Mutating a Minibinder Against a Bacterial DUF3108 Protein

The surface that the binder covered on its target, a bacterial DUF3108 domain-containing protein, was a stretch of β-strands bordered by loops, with aromatic and aliphatic side chains scattered among polar and charged ones. The binding effects and structures described here were computed, not measured.

Target sequence: MRTLVNIFPLKLKLRKMIMVRTLSAITVAMSLSTLSAVAQKSKATAPDYFPLRVGDSWTYRNTSDGSQYSLKVVSEEKQADGSVRYHVEKLAGVKILTWFSKVSGWVLMHLESYPEHEGLQAAYEPARQYLKNPLVTGSNWTWKGKDQTQTDIEETNKVFGFEKVTVPAGKFRAIKVVSQVGGGVQMTKTYWYAEGVGLIKSTTEGRGITYGSELAAYSFKKK

Starting binder sequence: MDIKSSFEELLDAFESNIDPDEIIEIVEEKTSELLNDPEFQKSPKYQEKLEEIREVAEKKDPTREEVEEALFSLAQLIFSVLVFML

Predicted structure:
């Protein structure tokens, strides 16, 4: 009957544990406090041109006929992978429900649905790269994908500069983005975004259509 | 101007035993009212959906499910274009 197993592993384990605890505790505490401060500072400086907080709403006016519609953020769900899923309801005589996600600065549009006729939807593969946050003058991105009807779509987006934009909701310093839509659909969409507010104004032109939208009001809750 | 109301009008047209050519004329009229896009109405995808609807309209006793499926397939195609315009 041998006792080598009980004596040898136990002594070695105790010596290692005592030495490692004493030296590591002091070093780790000093390193962690500096890393924390840097991370918080970086996060606080990122501007948001497409804010989505549950209960926030926008009212827009169609520039051609003065009719109004609203957007409202109705849900927010944090995912296991750290992304956040948002549902936005558009009320424009009919209801359209849009599923966005935010991940690594991207605002991704996955789905637009028409709840009044169940199953009617546009589901994008891959998810549409709707906006790259923050918007930086001179940057661009291109999205290529299709919906479930197998319609090929290409969107080439270019970020221009800031301009003063006057709409019924007020005067804004807004950054202009021009999206050239091609493939199965051909049009030019222009967007003006204000930091912390979102979309201020938009226009759509092409294929005999001219559509415009201007921010008339917005309501943000709970700062 | 509403997809749902246009869908319901076409269901009524089928139930009234309207001639298949008249059904296609109504479909083209409703598509134009929703999108006002003649290039879309010439597209192979749209023409494919029109042919599916014509085939159902030419049946002697199509089921309600067959009619709804054909109309819904076109409605999905129209909705995919419409959301880009809005």
């Amino acid at each position: 009957m041998r006792t080598l197993v009980n004596i040898f592993p136990l002594k070695l384990k105790l010596r290692k544990m005592i030495m490692v605890r004493t030296l590591s505790a002091i070093t780790v505490a000093m390193s962690l406090s500096t890393l924390s401060a840097v991370a918080q500072k970086s996060k606080a400086t990122a501007p948001d041109y497409f804010p989505l907080r549950v209960g926030d709403s926008w009212t827009y006016r169609n520039t051609s006929d003065g009719s109004q519609y609203s957007l409202k953020v109705v849900s927010e769900e944090k995912q296991a992978d750290g992304s956040v899923r948002y549902h936005v309801e558009k009320l424009a005589g009919v209801k359209i429900l849009t599923w966005f996600s935010k991940v690594s600065g991207w605002v991704l549009m996955h789905l637009e649905s028409y709840p009044e006729h169940e199953g009617l939807q546009a589901a994008y593969e891959p998810a549409r790269q709707y906006l790259k946050n923050p918007l930086v003058t001179g940057s661009n991105w291109t999205w290529k994908g299709k919906d479930q009807t197998q319609t090929d779509i290409e969107e080439t987006n270019k970020v221009f500069g800031f301009e003063k934009v006057t709409v019924p909701a007020g005067k804004f310093r807004a950054i202009k983005v021009v999206s050239q839509v091609g493939g199965g659909v051909q049009m030019t969409k222009t967007y003006w975004y204000a930091e912390g507010v979102g979309l201020i104004k938009s226009t759509t032109e092409g294929r005999g259509i001219t559509y415009g939208s201007e921010l008339a009001a917005y309501s943000f809750k709970k700062k | 101007m509403d997809i749902k109301s246009s869908f319901e009008e076409l269901l009524d047209a089928f139930e009234s035993n309207i001639d298949p050519d008249e059904i296609i004329e109504i479909v083209e009229e409703k598509t134009s009212e929703l999108l006002n896009d003649p290039e879309f109405q010439k597209s192979p995808k749209y023409q494919e959906k029109l042919e599916e609807i014509r085939e159902v309209a030419e049946k002697k006793d199509p089921t309600r499910e067959e009619v709804e499926e054909a109309l819904f397939s076109l409605a999905q195609l129209i909705f995919s274009v419409l959301v880009f315009m809005l």

The helical, 86-residue binder met this surface mainly through its fifth helix, with additional contacts from its first. Each mutant was made from, and compared with, the best design so far, called the parent.

F7T+F72M+V83P appeared to impair predicted binding severely. In the parent, binder Phe7 and Phe72 both lay against target His117, and Val83 met target Glu112. The mutant could not be placed reliably on the target. Removing aromatic rings or putting a helix-breaking proline into helix 5 could each have been responsible.

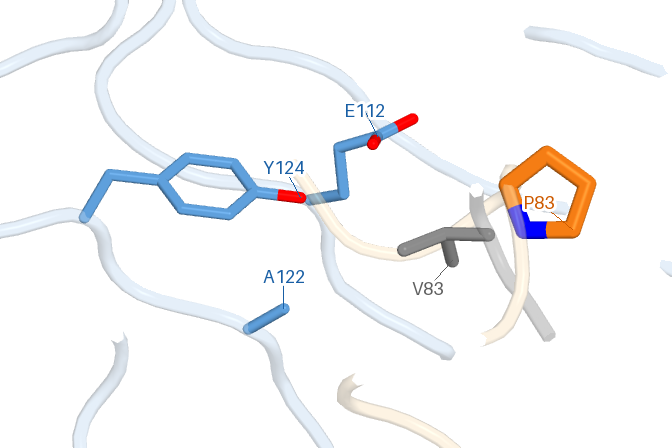
V83P is overlaid on the parent's pose near target Glu112, Ala122 and Tyr124, with the old side chain gray, the new one orange and target residues blue. The close-ups each come from a single predicted structure, whose polar contacts are dashed; the description keeps to bonds found in a majority of the models.

D2G+A75V+V83K, applied to the same parent, yielded a much looser predicted binder. Binder Asp2 and Ala75 had only grazed target Tyr114 and Leu120, respectively. Lysine at 83 might have been expected to pair with target Glu112, but no dependable pose emerged, perhaps because it was too long for the space.

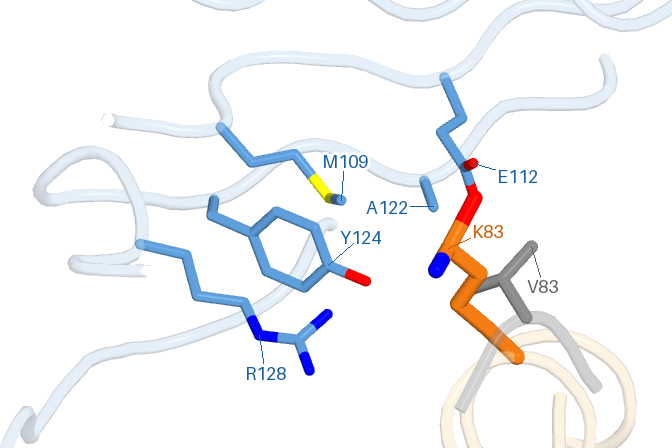
V83K is shown with target Glu112, Tyr124 and Arg128.

The E39H+F79M+F84H mutant looked like a large step backward in the predictions. Binder Phe79 had nestled among target Ile96, Tyr114 and Leu120, and Phe84 among Tyr124, Ile153, Val181 and Met187, while Glu39 was peripheral. Altering both hydrophobic anchors together may explain why the mutant found no clear placement.

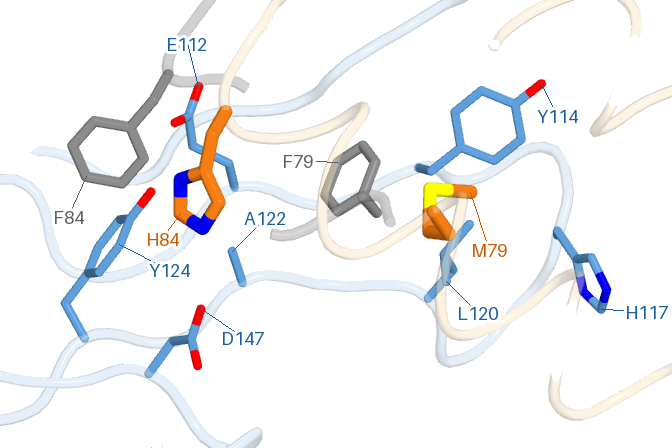
F84H and F79M are overlaid on the parent's pose near target Tyr114, Leu120 and Tyr124.

N36I+Q76H+L77H appeared to weaken modelled binding greatly, leaving the pose uncertain. Binder Gln76 had rested on target Leu120, whereas Asn36 and Leu77 made only glancing contact. Neighboring histidines may have fitted helix 5 poorly, but the contacts did not identify a cause.

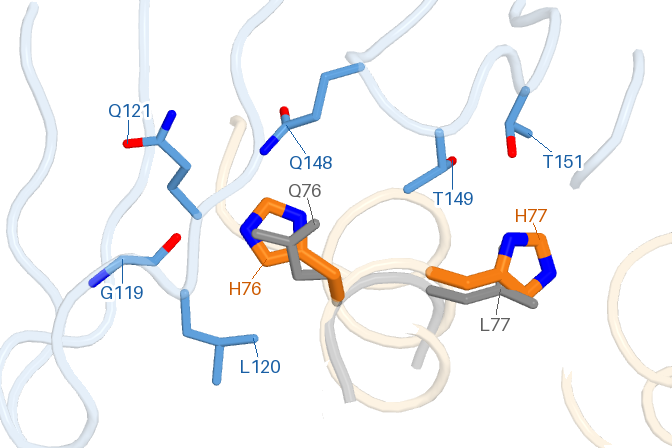
Q76H and L77H are overlaid on the parent's pose near target Leu120, Thr149 and Thr151.

I3L yielded a tighter predicted binder and became the parent. Ile3, in helix 1, had touched target Leu120, but in a shifted pose Leu3 lay against target Arg207. Binder Phe7 gained contact with target Tyr114 and Leu120, and Lys4 hydrogen-bonded to the backbone of target Ala92. Leucine is the same size as isoleucine but branches farther from the backbone, which may have let the helix settle differently.

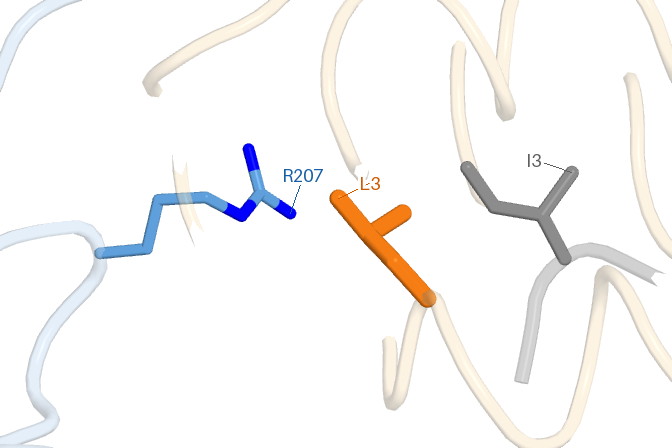
I3L is shown near target Arg207, with the old binder overlaid on the new pose.

In the predictions, L3K+D37E+F40M looked like a major setback, with no trustworthy pose. Binder Leu3, Asp37 and, marginally, Phe40 had all contacted target Arg207, Asp37 through a salt bridge. Lysine may have been repelled by the arginine, and the longer glutamate may have misaligned the bridge.

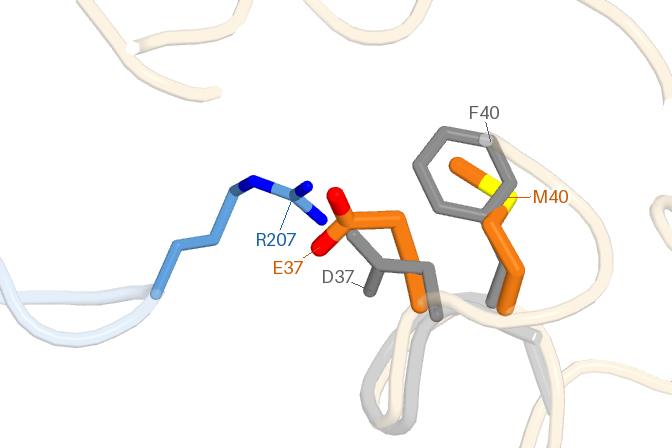
D37E and F40M are overlaid on the parent's pose beside target Arg207.

F79A appeared to damage computed binding severely. The binder's phenyl ring had spanned target Ile96, Glu112, Ser113, Tyr114, Leu120 and Gln121, and without it no convincing complex formed. In this parent, a methyl group was presumably too small to cover that patch.

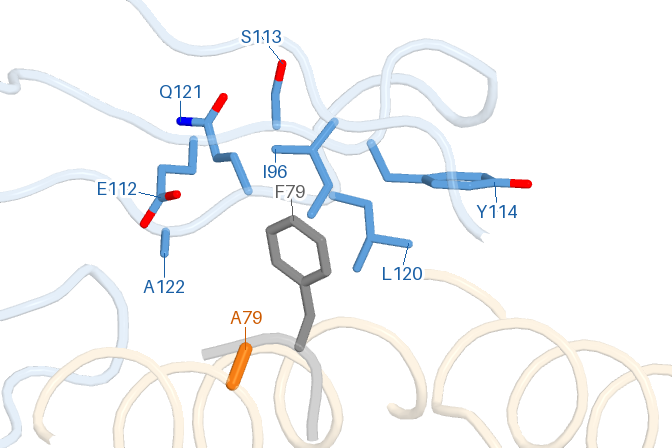
F79A is overlaid on the parent's pose among target Ile96, Tyr114 and Leu120.

F84M gave a looser predicted binder. Methionine kept the contacts with target Tyr124, Arg128 and Ile153 and the backbone hydrogen bond to Lys189, but lost Val181 and Met187 as the pose moved. A slender, flexible chain probably filled this pocket less well than a ring.

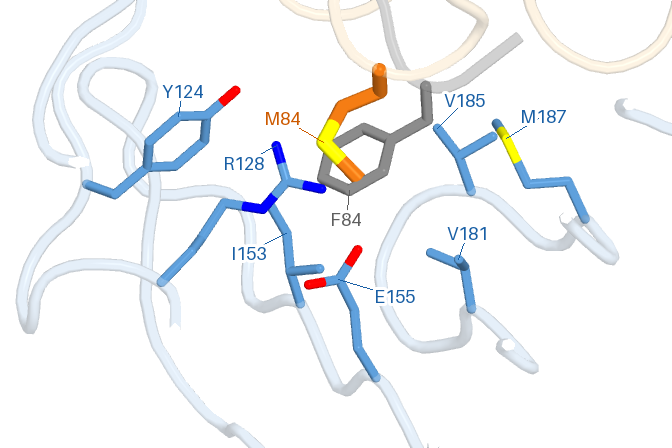
F84M is shown with target Tyr124, Ile153, Val181 and Met187.

The F7W mutant looked far worse than its parent in modelled binding. Binder Phe7 had sat against target Val94, Tyr114 and Leu120, whereas Trp7, in an altered pose, merely brushed target Ile18. The larger indole apparently did not fit, and the contacts of binder Leu3 and Lys4 disappeared too.

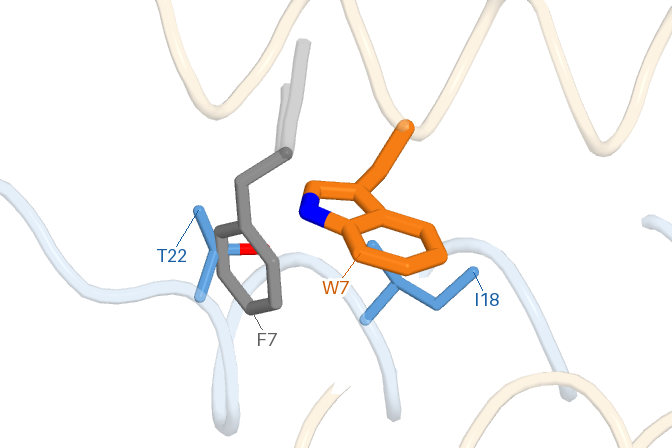
F7W is shown near target Ile18 and Thr22, with the old binder overlaid on the new pose.

L77K appeared to reduce predicted affinity sharply. Binder Leu77 had hardly reached target Thr149, and lysine formed hydrogen bonds to both Thr149 and Thr151. However, the pose moved, and binder Leu3, Lys4 and Phe7 lost contacts. The new bonds evidently did not repay the disturbance to helix 1.

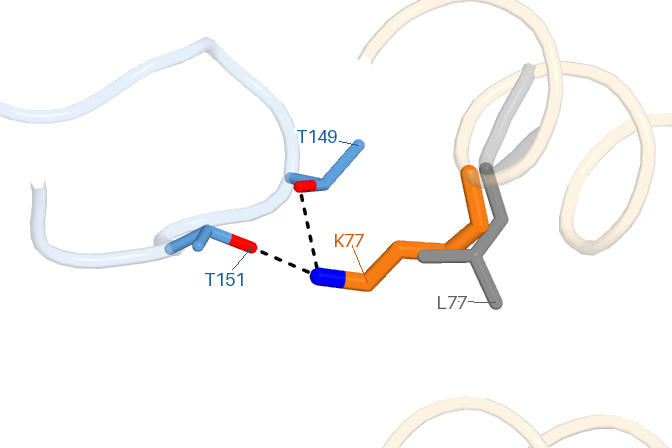
L77K is shown with target Thr149 and Thr151.

E39D+F79V+S80V produced a tighter predicted binder and was carried forward. Where Glu39 had simply leaned on target Arg207, Asp39 formed a salt bridge with it and touched Val185. Val79 kept only target Tyr114 from the phenylalanine's broad patch, but Val80, replacing a loosely engaged serine, packed against target Asp147 and Gln148 and made a backbone hydrogen bond to Tyr124. The pose shifted, and these gains may have offset the smaller residue at 79, although no mutation was isolated.

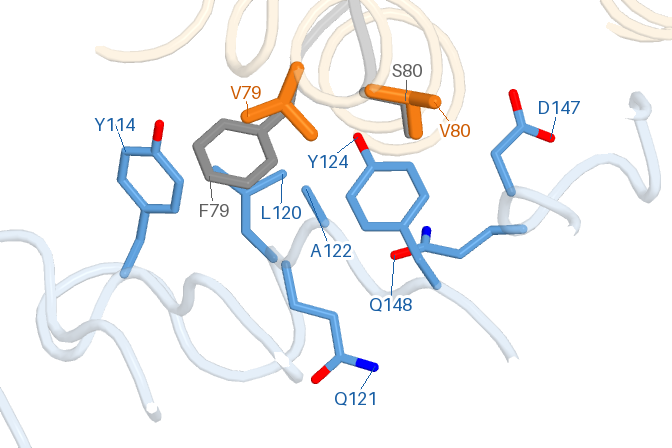
F79V and S80V are shown with target Tyr114, Tyr124, Asp147 and Gln148.

K45Y+V81Y+F84Y looked like a steep decline in computed binding, and its pose was unresolved. Binder Lys45 had contacted target Thr151, Val81 had met Val185, and Phe84 had filled its pocket. The added bulk, or a hydroxyl buried at 84, may have been to blame.

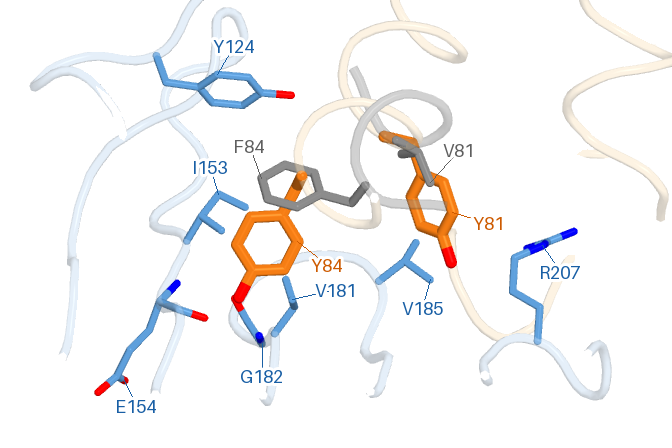
F84Y and V81Y are overlaid on the parent's pose near target Tyr124, Ile153 and Val185.

D39P+V80S+M85L appeared to impair predicted binding badly. Pro39 gave up the salt bridge to target Arg207 and met Ile209. Ser80 replaced packing against target Asp147 and Gln148 with hydrogen bonds, and Leu85 kept target Met187 but lost Arg207 and Tyr211. Binder Met1 and Leu3 also released the arginine, suggesting that disengagement there was costly.

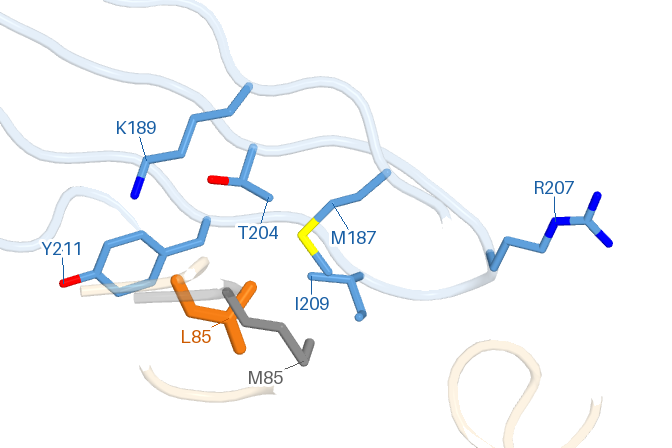
M85L is shown with target Met187, Arg207, Ile209 and Tyr211.

E51R yielded a binder predicted to be about equivalent to the parent, which was retained. Neither side chain at this helix 4 position touched the target consistently, which probably explained why reversing the charge mattered so little.

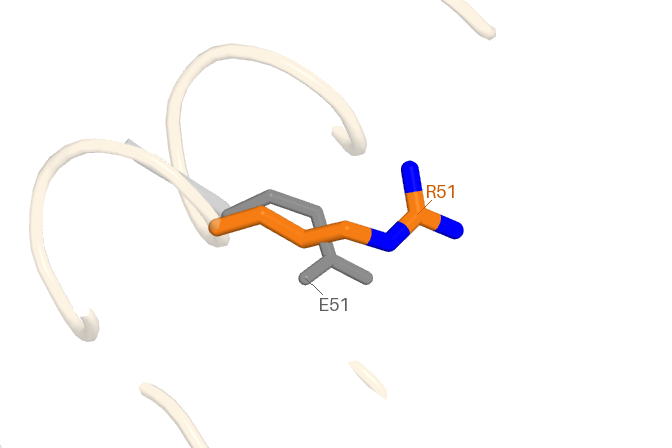
E51R is shown with the old binder overlaid on the new pose and no target residue close enough to draw.

The L3Q+L11H+A75L mutant looked like a step backward in predicted affinity. His11 added a hydrogen bond to target His117, which Leu11 had already touched, and Leu75 reached target Leu120 more fully than alanine had. Yet Gln3 lost target Arg207, and binder Phe7 left Leu120, losses that may have outweighed the gains.

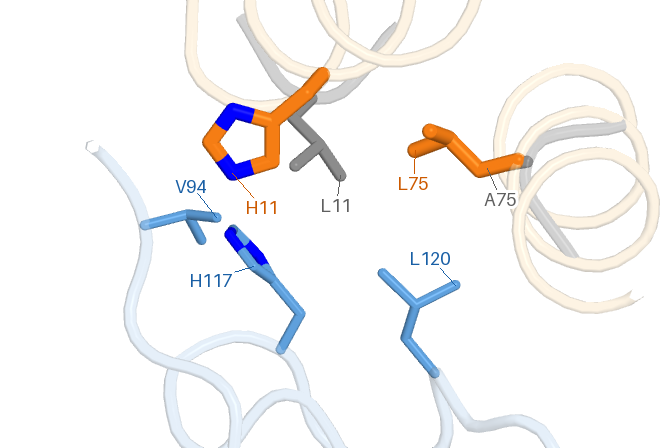
L11H and A75L are shown with target Val94, His117 and Leu120.

D2F+D39K+V81F appeared to weaken modelled binding considerably. Phe2 found no lasting partner, and Phe81 met target Val185 as valine had. Lys39 turned from target Arg207 to Ile209, and the salt bridge from binder Asp37 also broke as the pose shifted. Repulsion between lysine and arginine was a plausible cause.

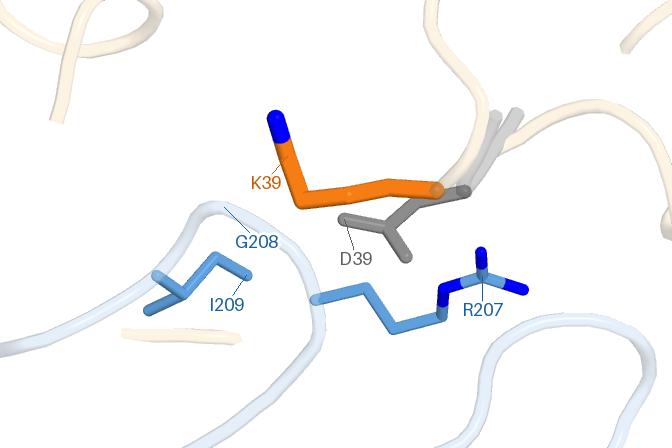
D39K is shown near target Arg207 and Ile209, with the old binder overlaid on the new pose.

S43T+V83A+F84W yielded a tighter predicted binder and became the parent. Trp84 preserved the phenylalanine's contacts and extended to target Trp143. Ala83 drew back from target Glu112, Ala122 and Tyr124, possibly making room for the indole, while Thr43 met target Thr151 more firmly than serine had. A fuller pocket was an attractive explanation, but the mutations were tested only together.

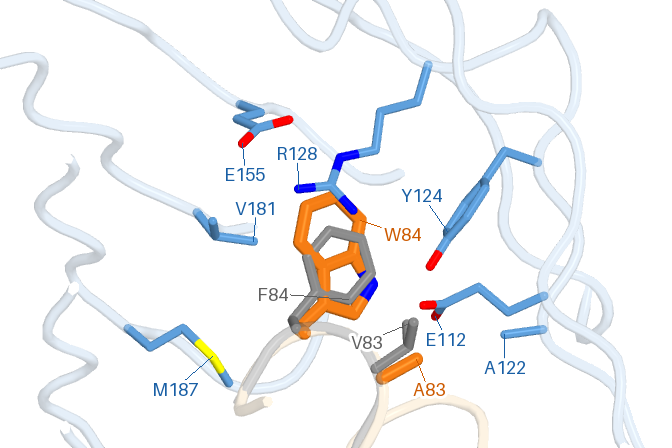
F84W and V83A are shown with target Glu112, Tyr124, Val181 and Met187.

L11I+E15D+P20A looked like a draw in the predictions and was not kept. Ile11 touched target His117 as leucine had, Asp15 gained a hydrogen bond to it, and position 20 stayed clear of the target. The extra bond may have been too exposed to water to add much.

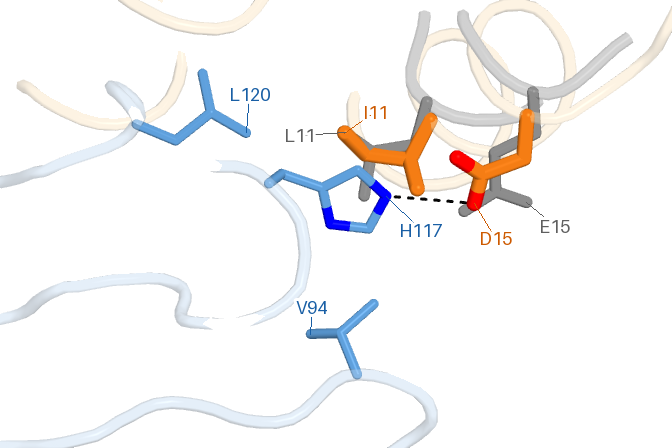
E15D and L11I are shown with target Val94, His117 and Leu120.

The best design therefore carried I3L+E39D+S43T+F79V+S80V+V83A+F84W. It was predicted to bind far better than the starting design, with a confidently modelled interface.

Final binder sequence: MDLKSSFEELLDAFESNIDPDEIIEIVEEKTSELLNDPDFQKTPKYQEKLEEIREVAEKKDPTREEVEEALFSLAQLIVVVLAWML

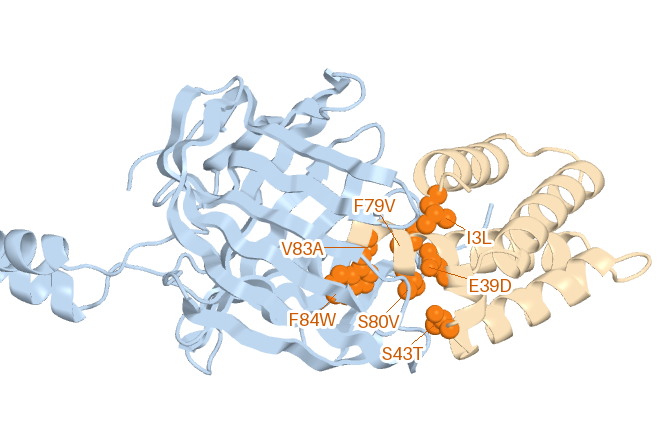
The final complex is shown with the target pale blue, the binder pale orange and side chains that differ from the start as orange spheres.

The predictions favored a large aromatic residue at binder position 84, filling the pocket formed by target Tyr124, Trp143, Ile153, Val181 and Met187, with tryptophan beside a small Ala83 in the best design. They favored hydrophobic cover of target Tyr114 and Leu120 by binder Phe7 and position 79, where valine served when accompanied by Val80 and Asp39. Around target Arg207, they favored leucine at binder position 3, aspartates at 37 and 39, and methionine at 85. They disfavored the single mutations to tryptophan at 7, lysine at 77, alanine at 79 and methionine at 84, along with combinations that put lysine near Arg207 or proline in helix 5. Added hydrogen bonds brought no predicted benefit when they came at the expense of established packing.